# Designing a minibinder against a DUF2764 family protein

The target is a DUF2764 family protein from Spirochaetales.

Target sequence: MGTWYYLLSQLPSFSVTSERAPLPVTEKYFLELCSRFLDAKSMKILESVSLEPPRNGRKTGSAFLDAWYETERELRCALARIRALKLKKEFDMSDVSVPPDIAQIARTACGMDSPLAAEQYLNEVRINMIDRFAPLDAFSTDAVYAYALKLKLALRMRSFSEEAGSASYRTIYDKILGESI

Starting minibinder: MSLLEKVVELLRDRFGVEADPKDAVVEDKGDYYSFLIPASNVLLADVNVFKDREYALVNIYER

Modelled complex:
Amino acid sequence: MGTWYYLLSQLPSFSVTSERAPLPVTEKYFLELCSRFLDAKSMKILESVSLEPPRNGRKTGSAFLDAWYETERELRCALARIRALKLKKEFDMSDVSVPPDIAQIARTACGMDSPLAAEQYLNEVRINMIDRFAPLDAFSTDAVYAYALKLKLALRMRSFSEEAGSASYRTIYDKILGESI
Amino acid sequence: MSLLEKVVELLRDRFGVEADPKDAVVEDKGDYYSFLIPASNVLLADVNVFKDREYALVNIYER
């Protein structure tokens, strides 16, 4: 029990949404630090934490992660439904029920003129959902998983900056400039 | 190779997604090109390629 308090007290805070501020930790360092304090079961769950929900609704062993992943699945479904309206070919929108607040978030994001602005908005929503589902006990293992999700979102946000741009995105940009659609 | 063909190649090579370019909706949005490409009945690729920087935003939706 005391190991969670010590681990959480040692983790630096950071701004998730700041695309320019350097992160105080790498994912590698964070996982190595956690491995000194978490038991094997909790560490295995942590190593599987992702911004992509598990396929087929597979449970993680953390009620917090499962709730956040379900919200993410609903959001992705709502986004896909709206974006697929442009398609001339039918797209299978399966029978996933989307809560009205999630559907409104998706409509708001898809109504933005800039896809970068839409991603920023969606990531702020994702951060708010982490906080919404976060355990009341700030010293539980779920607080470590919440930190992991926020770190991954912060890394994603920074990949949009010129200094942190993805190599695959840059490769396409270099190749594309000399051609027309 | 057309821009669309390069996007399809990216989806295959970097993301493991086989997309049919014939089904793509492509738009020139001024500051970026928008590619919306169904890969299957349950998989949709949304790619935005920014004209003025070395950056493309790739979103893959799967049911």
């Amino acid at each position: 029990m005391g190991t969670w308090y010590y681990l959480l007290s040692q983790l630096p805070s950071f701004s998730v949404t700041s695309e320019r501020a350097p992160l105080p930790v790498t994912e590698k360092y964070f996982l190595e630090l956690c491995s000194r304090f978490l038991d094997a079961k909790s560490m295995k769950i942590l190593e599987s934490v992702s911004l992509e929900p598990p396929r087929n609704g597979r449970k993680t062993g953390s009620a917090f992660l499962d709730a956040w992943y379900e919200t993410e699945r609903e959001l992705r479904c709502a986004l896909a439904r709206i974006r697929a309206l442009k398609l001339k070919k039918e797209f299978d929108m399966s029978d996933v029920s989307v809560p009205p607040d999630i559907a409104q978030i998706a409509r708001t994001a898809c109504g933005m003129d800039s896809p970068l602005a839409a991603e920023q908005y969606l990531n702020e929503v994702r951060i708010n959902m982490i906080d919404r589902f976060a355990p009341l006990d700030a010293f539980s293992t779920d607080a470590v998983y919440a930190y992991a999700l926020k770190l991954k979102l912060a890394l994603r946000m920074r990949s949009f900056s010129e200094e942190a741009g993805s190599a695959s995105y840059r490769t396409i940009y270099d190749k594309i400039l000399g051609e027309s659609i | 190779m057309s821009l669309l063909e390069k996007v399809v190649e990216l989806l295959r090579d970097r993301f493991g997604v086989e997309a049919d370019p014939k089904d793509a909706v492509v738009e020139d949005k001024g500051d970026y090109y928008s590619f919306l490409i169904p890969a299957s009945n349950v998989l949709l690729a949304d790619v935005n390629v920014f004209k003025d920087r070395e950056y493309a935003l790739v979103n893959i939706y799967e049911r």

All structures and binding effects described here are computed predictions, not measurements.

## The binder's strands and connecting loops

The first candidate carries E27L and I60L, and its predicted binding outcome, against the starting design, is a loss. E27 forms a salt bridge with the target's K86, whereas L27 finds no lasting partner. Either residue at position 60 only grazes the target's R76. The missing charge pair is a plausible cause, but the binder also shifts, and the mutations are not tested separately.

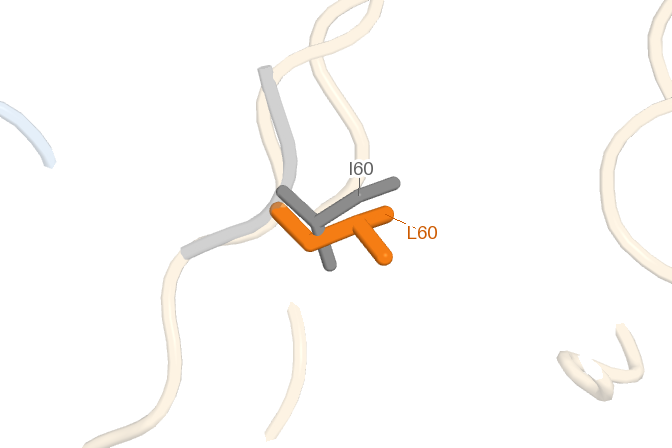
The I60L site, with no target residue near enough to draw; in close-ups, old side chains are gray, new ones orange and target residues blue. These views use one predicted model apiece and draw its polar contacts as dashes; the text follows the consensus of the predictions, so the two can differ.

After E54M and L57N, the predicted affinity is lower. Methionine removes a like-charge encounter with the target's D174 and lies against its R170 and Y173. However, N57 gives up leucine's contact with the target's P115, and the binder's Y32 loses its hydrogen bond to the backbone of target D113. These losses may outweigh the relief from repulsion.

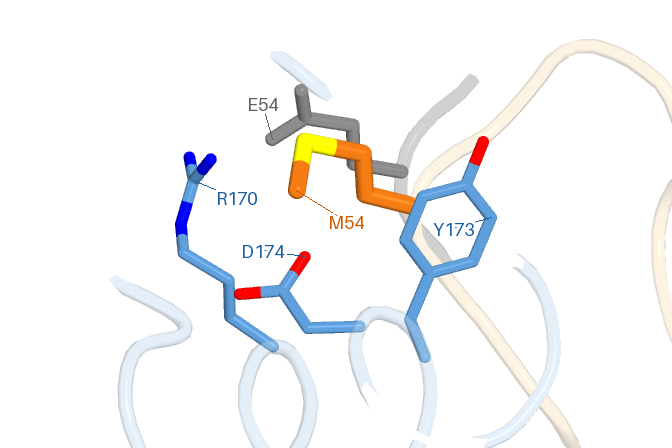
E54M with the target's R170, Y173 and D174.

For modelled binding, D46E is harmful. Both acids form a salt bridge with the target's R83, but with the longer glutamate, the binder's Y61 loses contact with target R76. The site probably suits the shorter reach of aspartate.

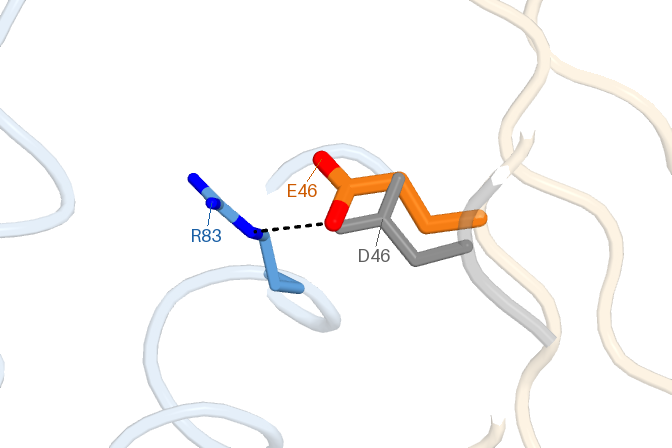
D46E with the target's R83.

With D23Y and N41G, the computed affinity falls. Tyrosine rests against the target's K89 and F91 but cannot replace aspartate's salt bridge to K89. G41 loses the backbone hydrogen bond that N41 makes with the target's D92, and the binder moves. The added aromatic contact appears not to repay these changes.

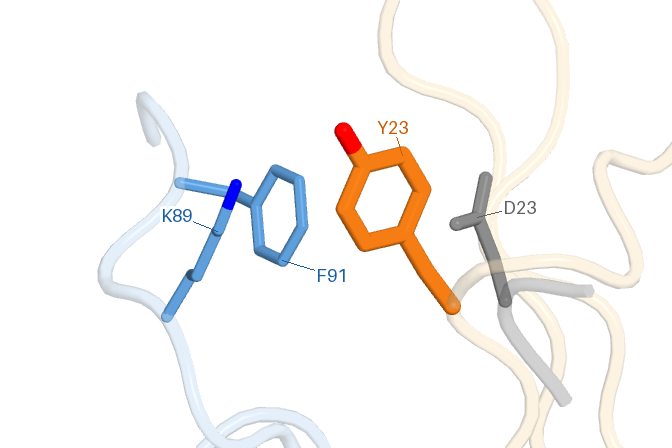
D23Y with the target's K89 and F91.

For N48L, the predicted outcome relative to the running best is a loss. Leucine touches the target's P115 just as asparagine does, while the binder's L57 leaves that proline and its Y32 loses the bond to target D113. The greasier side chain seems to disturb its neighbors without adding a partner.

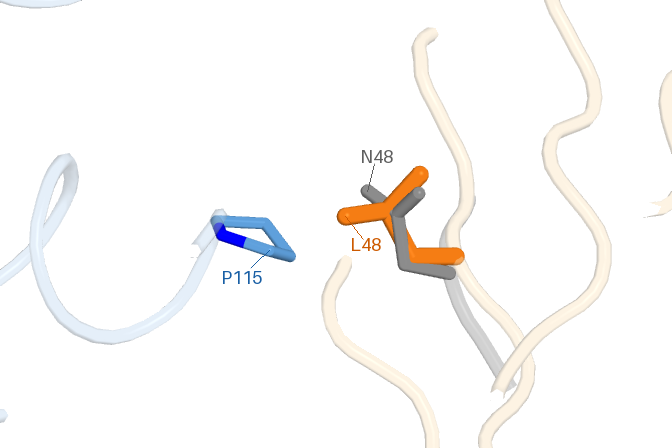
N48L with the target's P115.

After N41D and L43V, the expected affinity is about the same. D41 lacks the backbone bond to the target's D92, and valine, like leucine, only brushes the target's F91. That bond therefore looks dispensable, which casts some suspicion on D23Y in the earlier pair.

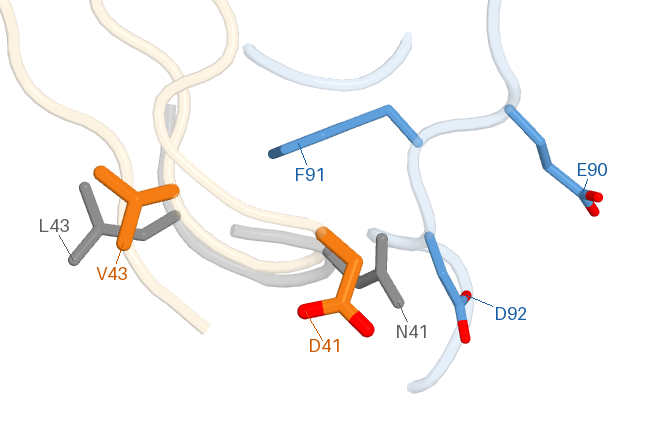
N41D and L43V with the target's E90, F91 and D92.

## Strand 4 and its surroundings

For predicted binding, N41S together with Y55K is essentially inconsequential. S41 also forgoes the bond to the target's D92. In a shifted pose, K55 trades tyrosine's contact with target L116 for contacts with F160 and Y173 and hydrogen bonds to the backbone of S159 and S161. Gains and losses may simply cancel.

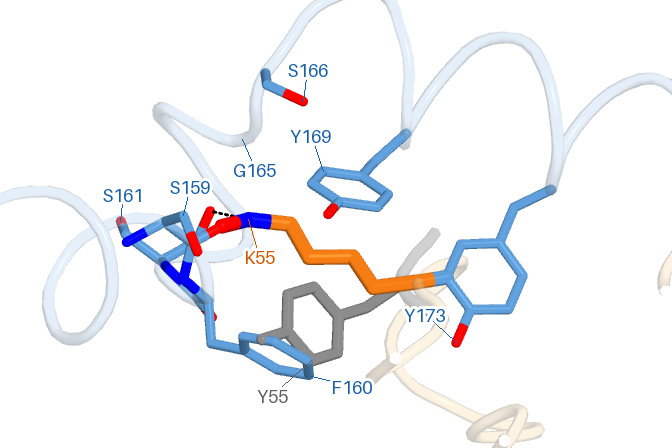
Y55K with target residues including S159, F160, S161 and Y173.

With F15L and D52S, the modelled affinity stays roughly where it was. Neither original residue holds on to the target, and of the replacements only S52 comes close, skimming target Y173. The binder resettles, gaining contacts with the target's Y173, K175 and I176 but losing its Y32 hydrogen bond. The starting design remains the running best.

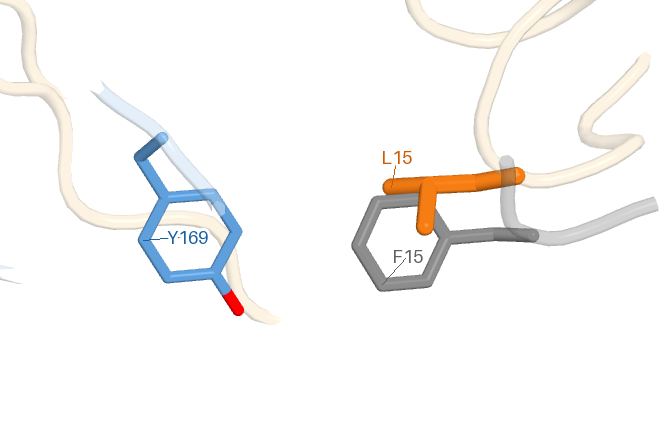
F15L with the target's Y169.

The computed binding outcome for V58W, compared with the running best, is a gain. Valine hardly reaches the target's Y169. Tryptophan lies against the target's F160, and its backbone bonds to target R156. As the binder shifts, its N59 also bonds to R156, although its F50 leaves target L116. The broad indole ring probably fills space that valine cannot and helps seat the strand. V58W is carried forward.

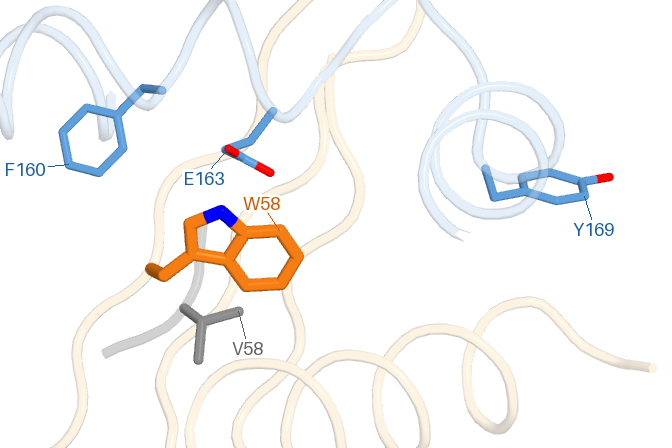
V58W with the target's F160, E163 and Y169.

After K51Y, the predicted affinity is far lower. K51 sits in a binder loop with no persistent target contact, and the tyrosine variant cannot be placed on the target with any confidence. The contacts leave this unexplained.

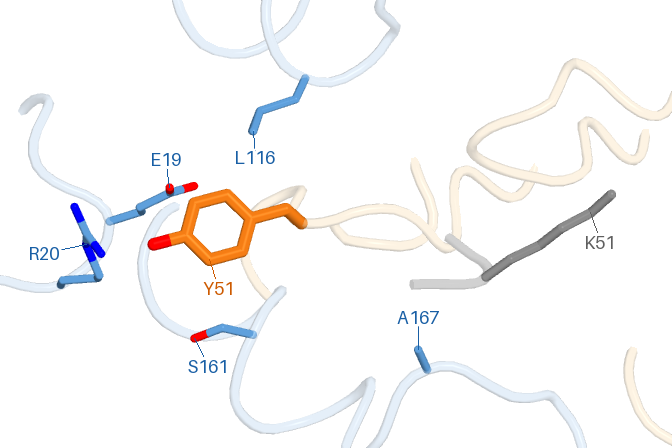
K51Y, laid onto the earlier design's pose, with the target's E19, R20, L116, S161 and A167.

The pair Y55V and N59L is predicted to be harmful to binding. Y55 spans the target's L116, F160 and S161, of which the smaller valine keeps only F160. L59 moves against the target's R76 and L79 but cannot make asparagine's hydrogen bonds to E119 and R156. Either reduced coverage or those abandoned polar partners could be responsible.

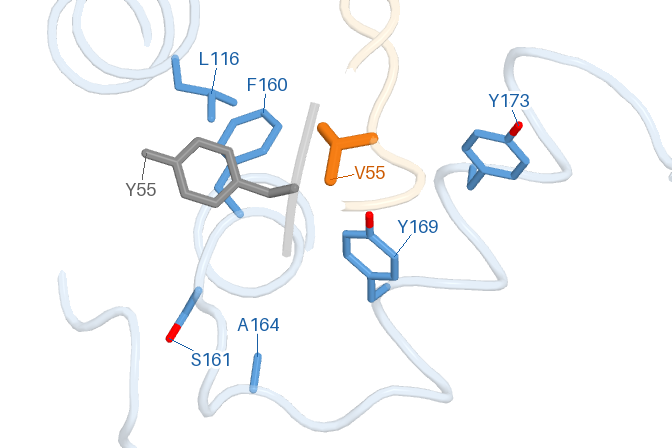
Y55V with target residues including L116, F160 and S161.

## The binder's amino terminus and helix

With M1Q, the expected affinity falls. Neither residue stays in touch with the target, so direct contacts offer no explanation. The pose does change: the binder's Y32 loses its bond to target D113, and L44 replaces L43 against target F91.

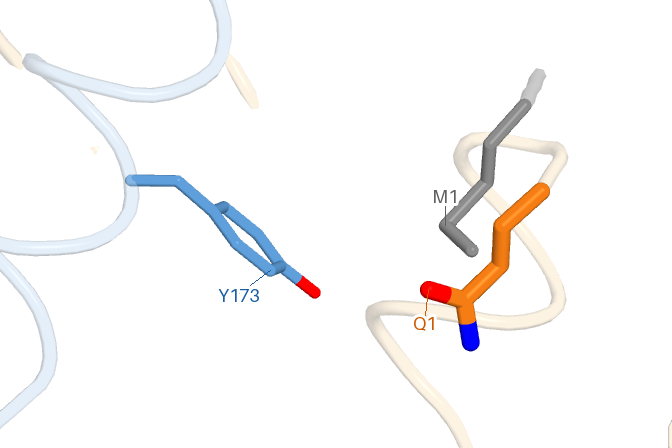
M1Q with the target's Y173.

Set against the running best, K6V gives a predicted loss. K6 has no stable partner in this design, while valine touches the target's K175. Elsewhere, the binder's W58 separates from target F160 and the Y32 bond disappears, so the cost may be indirect.

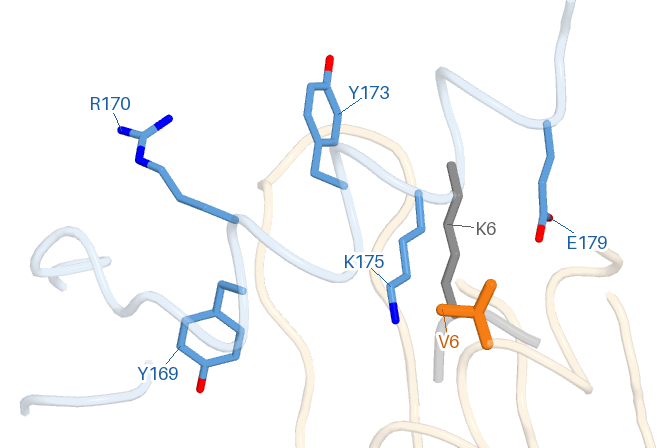
K6V with target residues including K175 and E179.

## Loop, strand and helix positions across the interface

After E54I, the modelled affinity is lower. Glutamate and isoleucine both make only glancing contact with the target's F160 and S161, which does not explain the difference. A branched, nonpolar side chain may be poorly suited to this binder loop.

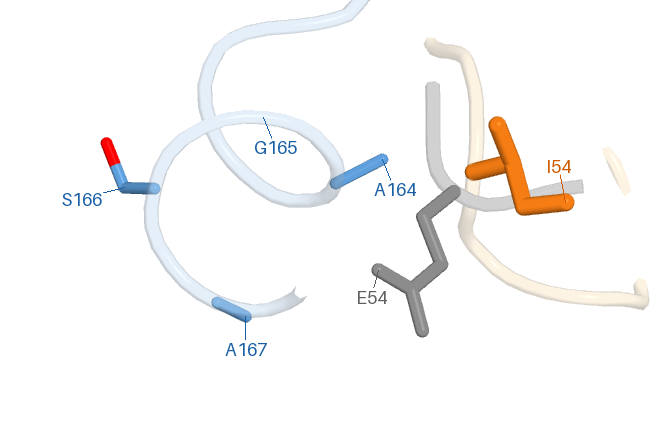
E54I with the target's A164, G165, S166 and A167.

For computed binding, D23E with L36M makes little difference. E23 still touches the target's K89 but loses the salt bridge, and M36 keeps target R83 and L87 while releasing K86. The shifted binder brings L3, K6 and V49 onto the target's I176, perhaps in compensation. Neither mutation is kept.

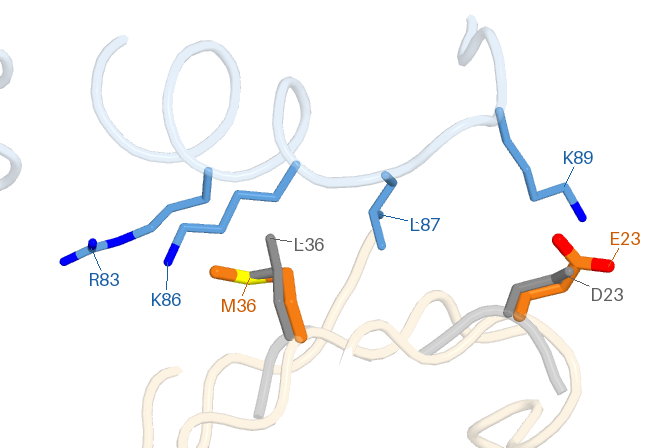
L36M and D23E with the target's R83, K86, L87 and K89.

With E54K and L57M, the predicted affinity rises. Where E54 makes little contact, K54 forms a salt bridge and a backbone hydrogen bond with the target's E162 and rests on its Y173. M57 retains leucine's contacts with target P115, L116 and F160 and adds E119. The binder's helix also gains contacts, including a salt bridge from K6 to target E179. Charge complementarity and flexible packing may both contribute, and both mutations enter the running best.

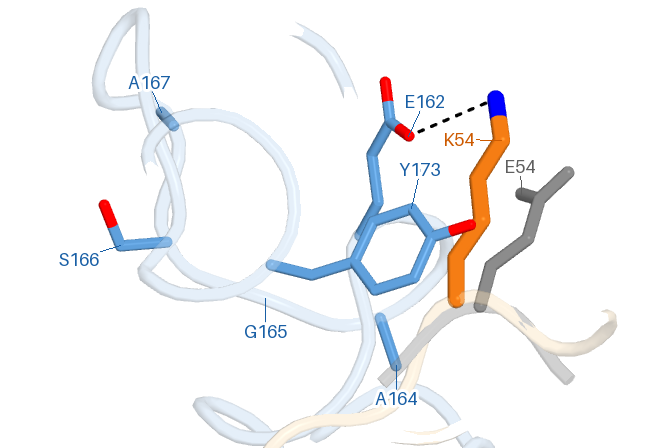
E54K with target residues including E162 and Y173.

For K54L with Y61M, the predicted binding outcome against the running best is a large loss. L54 surrenders every interaction with the target's E162 and only brushes Y173. M61 still meets the target's R76, A80 and R83, but lacks tyrosine's contact with L79 and its hydrogen bond to R83. Two likely anchors are weakened together, so their shares of the loss are unknown.

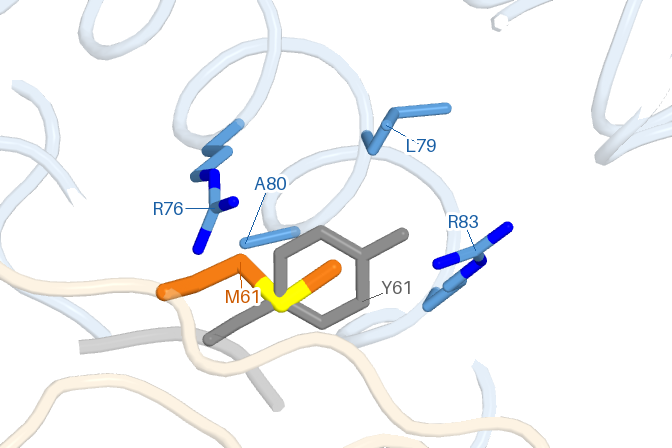
Y61M with the target's R76, L79, A80 and R83.

After D13E and Y55M, the computed affinity is higher. D13 has no regular partner, whereas the longer E13 forms a salt bridge with the target's K175. M55 gives up tyrosine's hydrogen bond to target E19 and its contact with S161, but still touches E19 and now reaches the nonpolar L116 and F160. The binder's K6 loses its salt bridge. Either mutation could account for the gain, and both are carried forward.

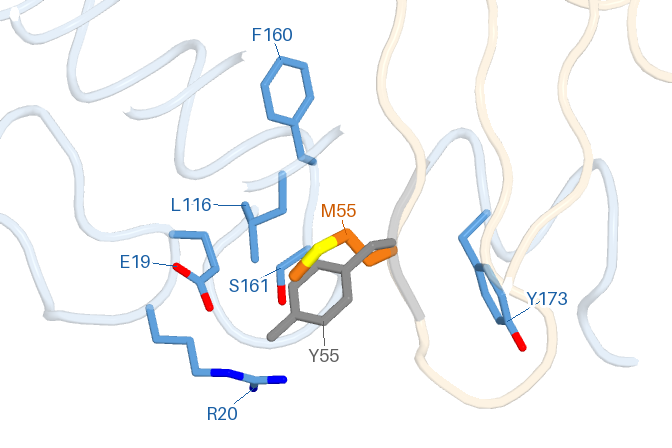
Y55M with target residues including E19, L116, F160 and S161.

## The complete interface

The best design overall combines D13E, E54K, Y55M, L57M and V58W. It is predicted to bind far better than the starting design, with a confidently modelled interface.

Final minibinder: MSLLEKVVELLRERFGVEADPKDAVVEDKGDYYSFLIPASNVLLADVNVFKDRKMAMWNIYER

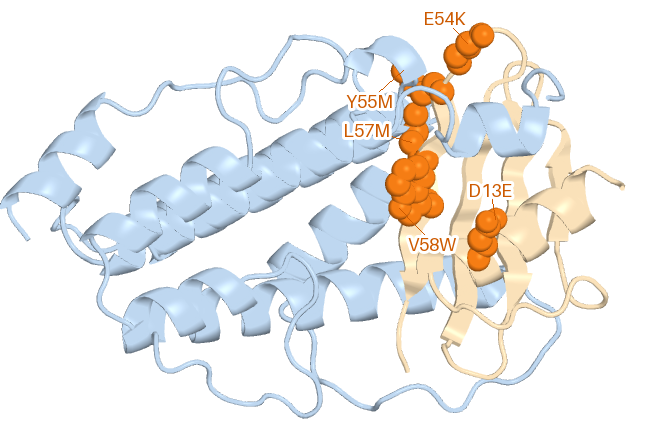
The final complex, with the target pale blue, the binder pale orange and side chains that differ from the start as orange spheres.

The predictions favor a binder whose strand 4 covers the target's P115, L116 and F160 with sizeable nonpolar side chains. Tryptophan at binder position 58 has the clearest support, since it improves predicted binding alone. Methionines at 55 and 57 fit the same surface, though each is tested only in a pair. Along that strand, N59 supplies hydrogen bonds to the target's E119 and R156, and Y61 both packs against and bonds to R83.

Around this core, the favored design places lysine at binder position 54 opposite target E162, glutamate at 13 opposite K175, and aspartate at 46 opposite R83. The binder's L3, V7 and L10 provide nonpolar cover for the target's I172 to L177 region, while its L36, P38 and L44 gather around target L87.

The predictions argue against lengthening the acid at binder position 46, or introducing leucine at 48, valine at 6, glutamine at 1 and especially tyrosine at 51. Every candidate with a nonpolar residue at 54 fares worse, as do the paired mutations that replace E27, N59 or Y61 with a nonpolar side chain. On this target, added hydrophobic bulk appears most useful where it reaches the surface around F160 and leaves the neighboring polar interactions intact.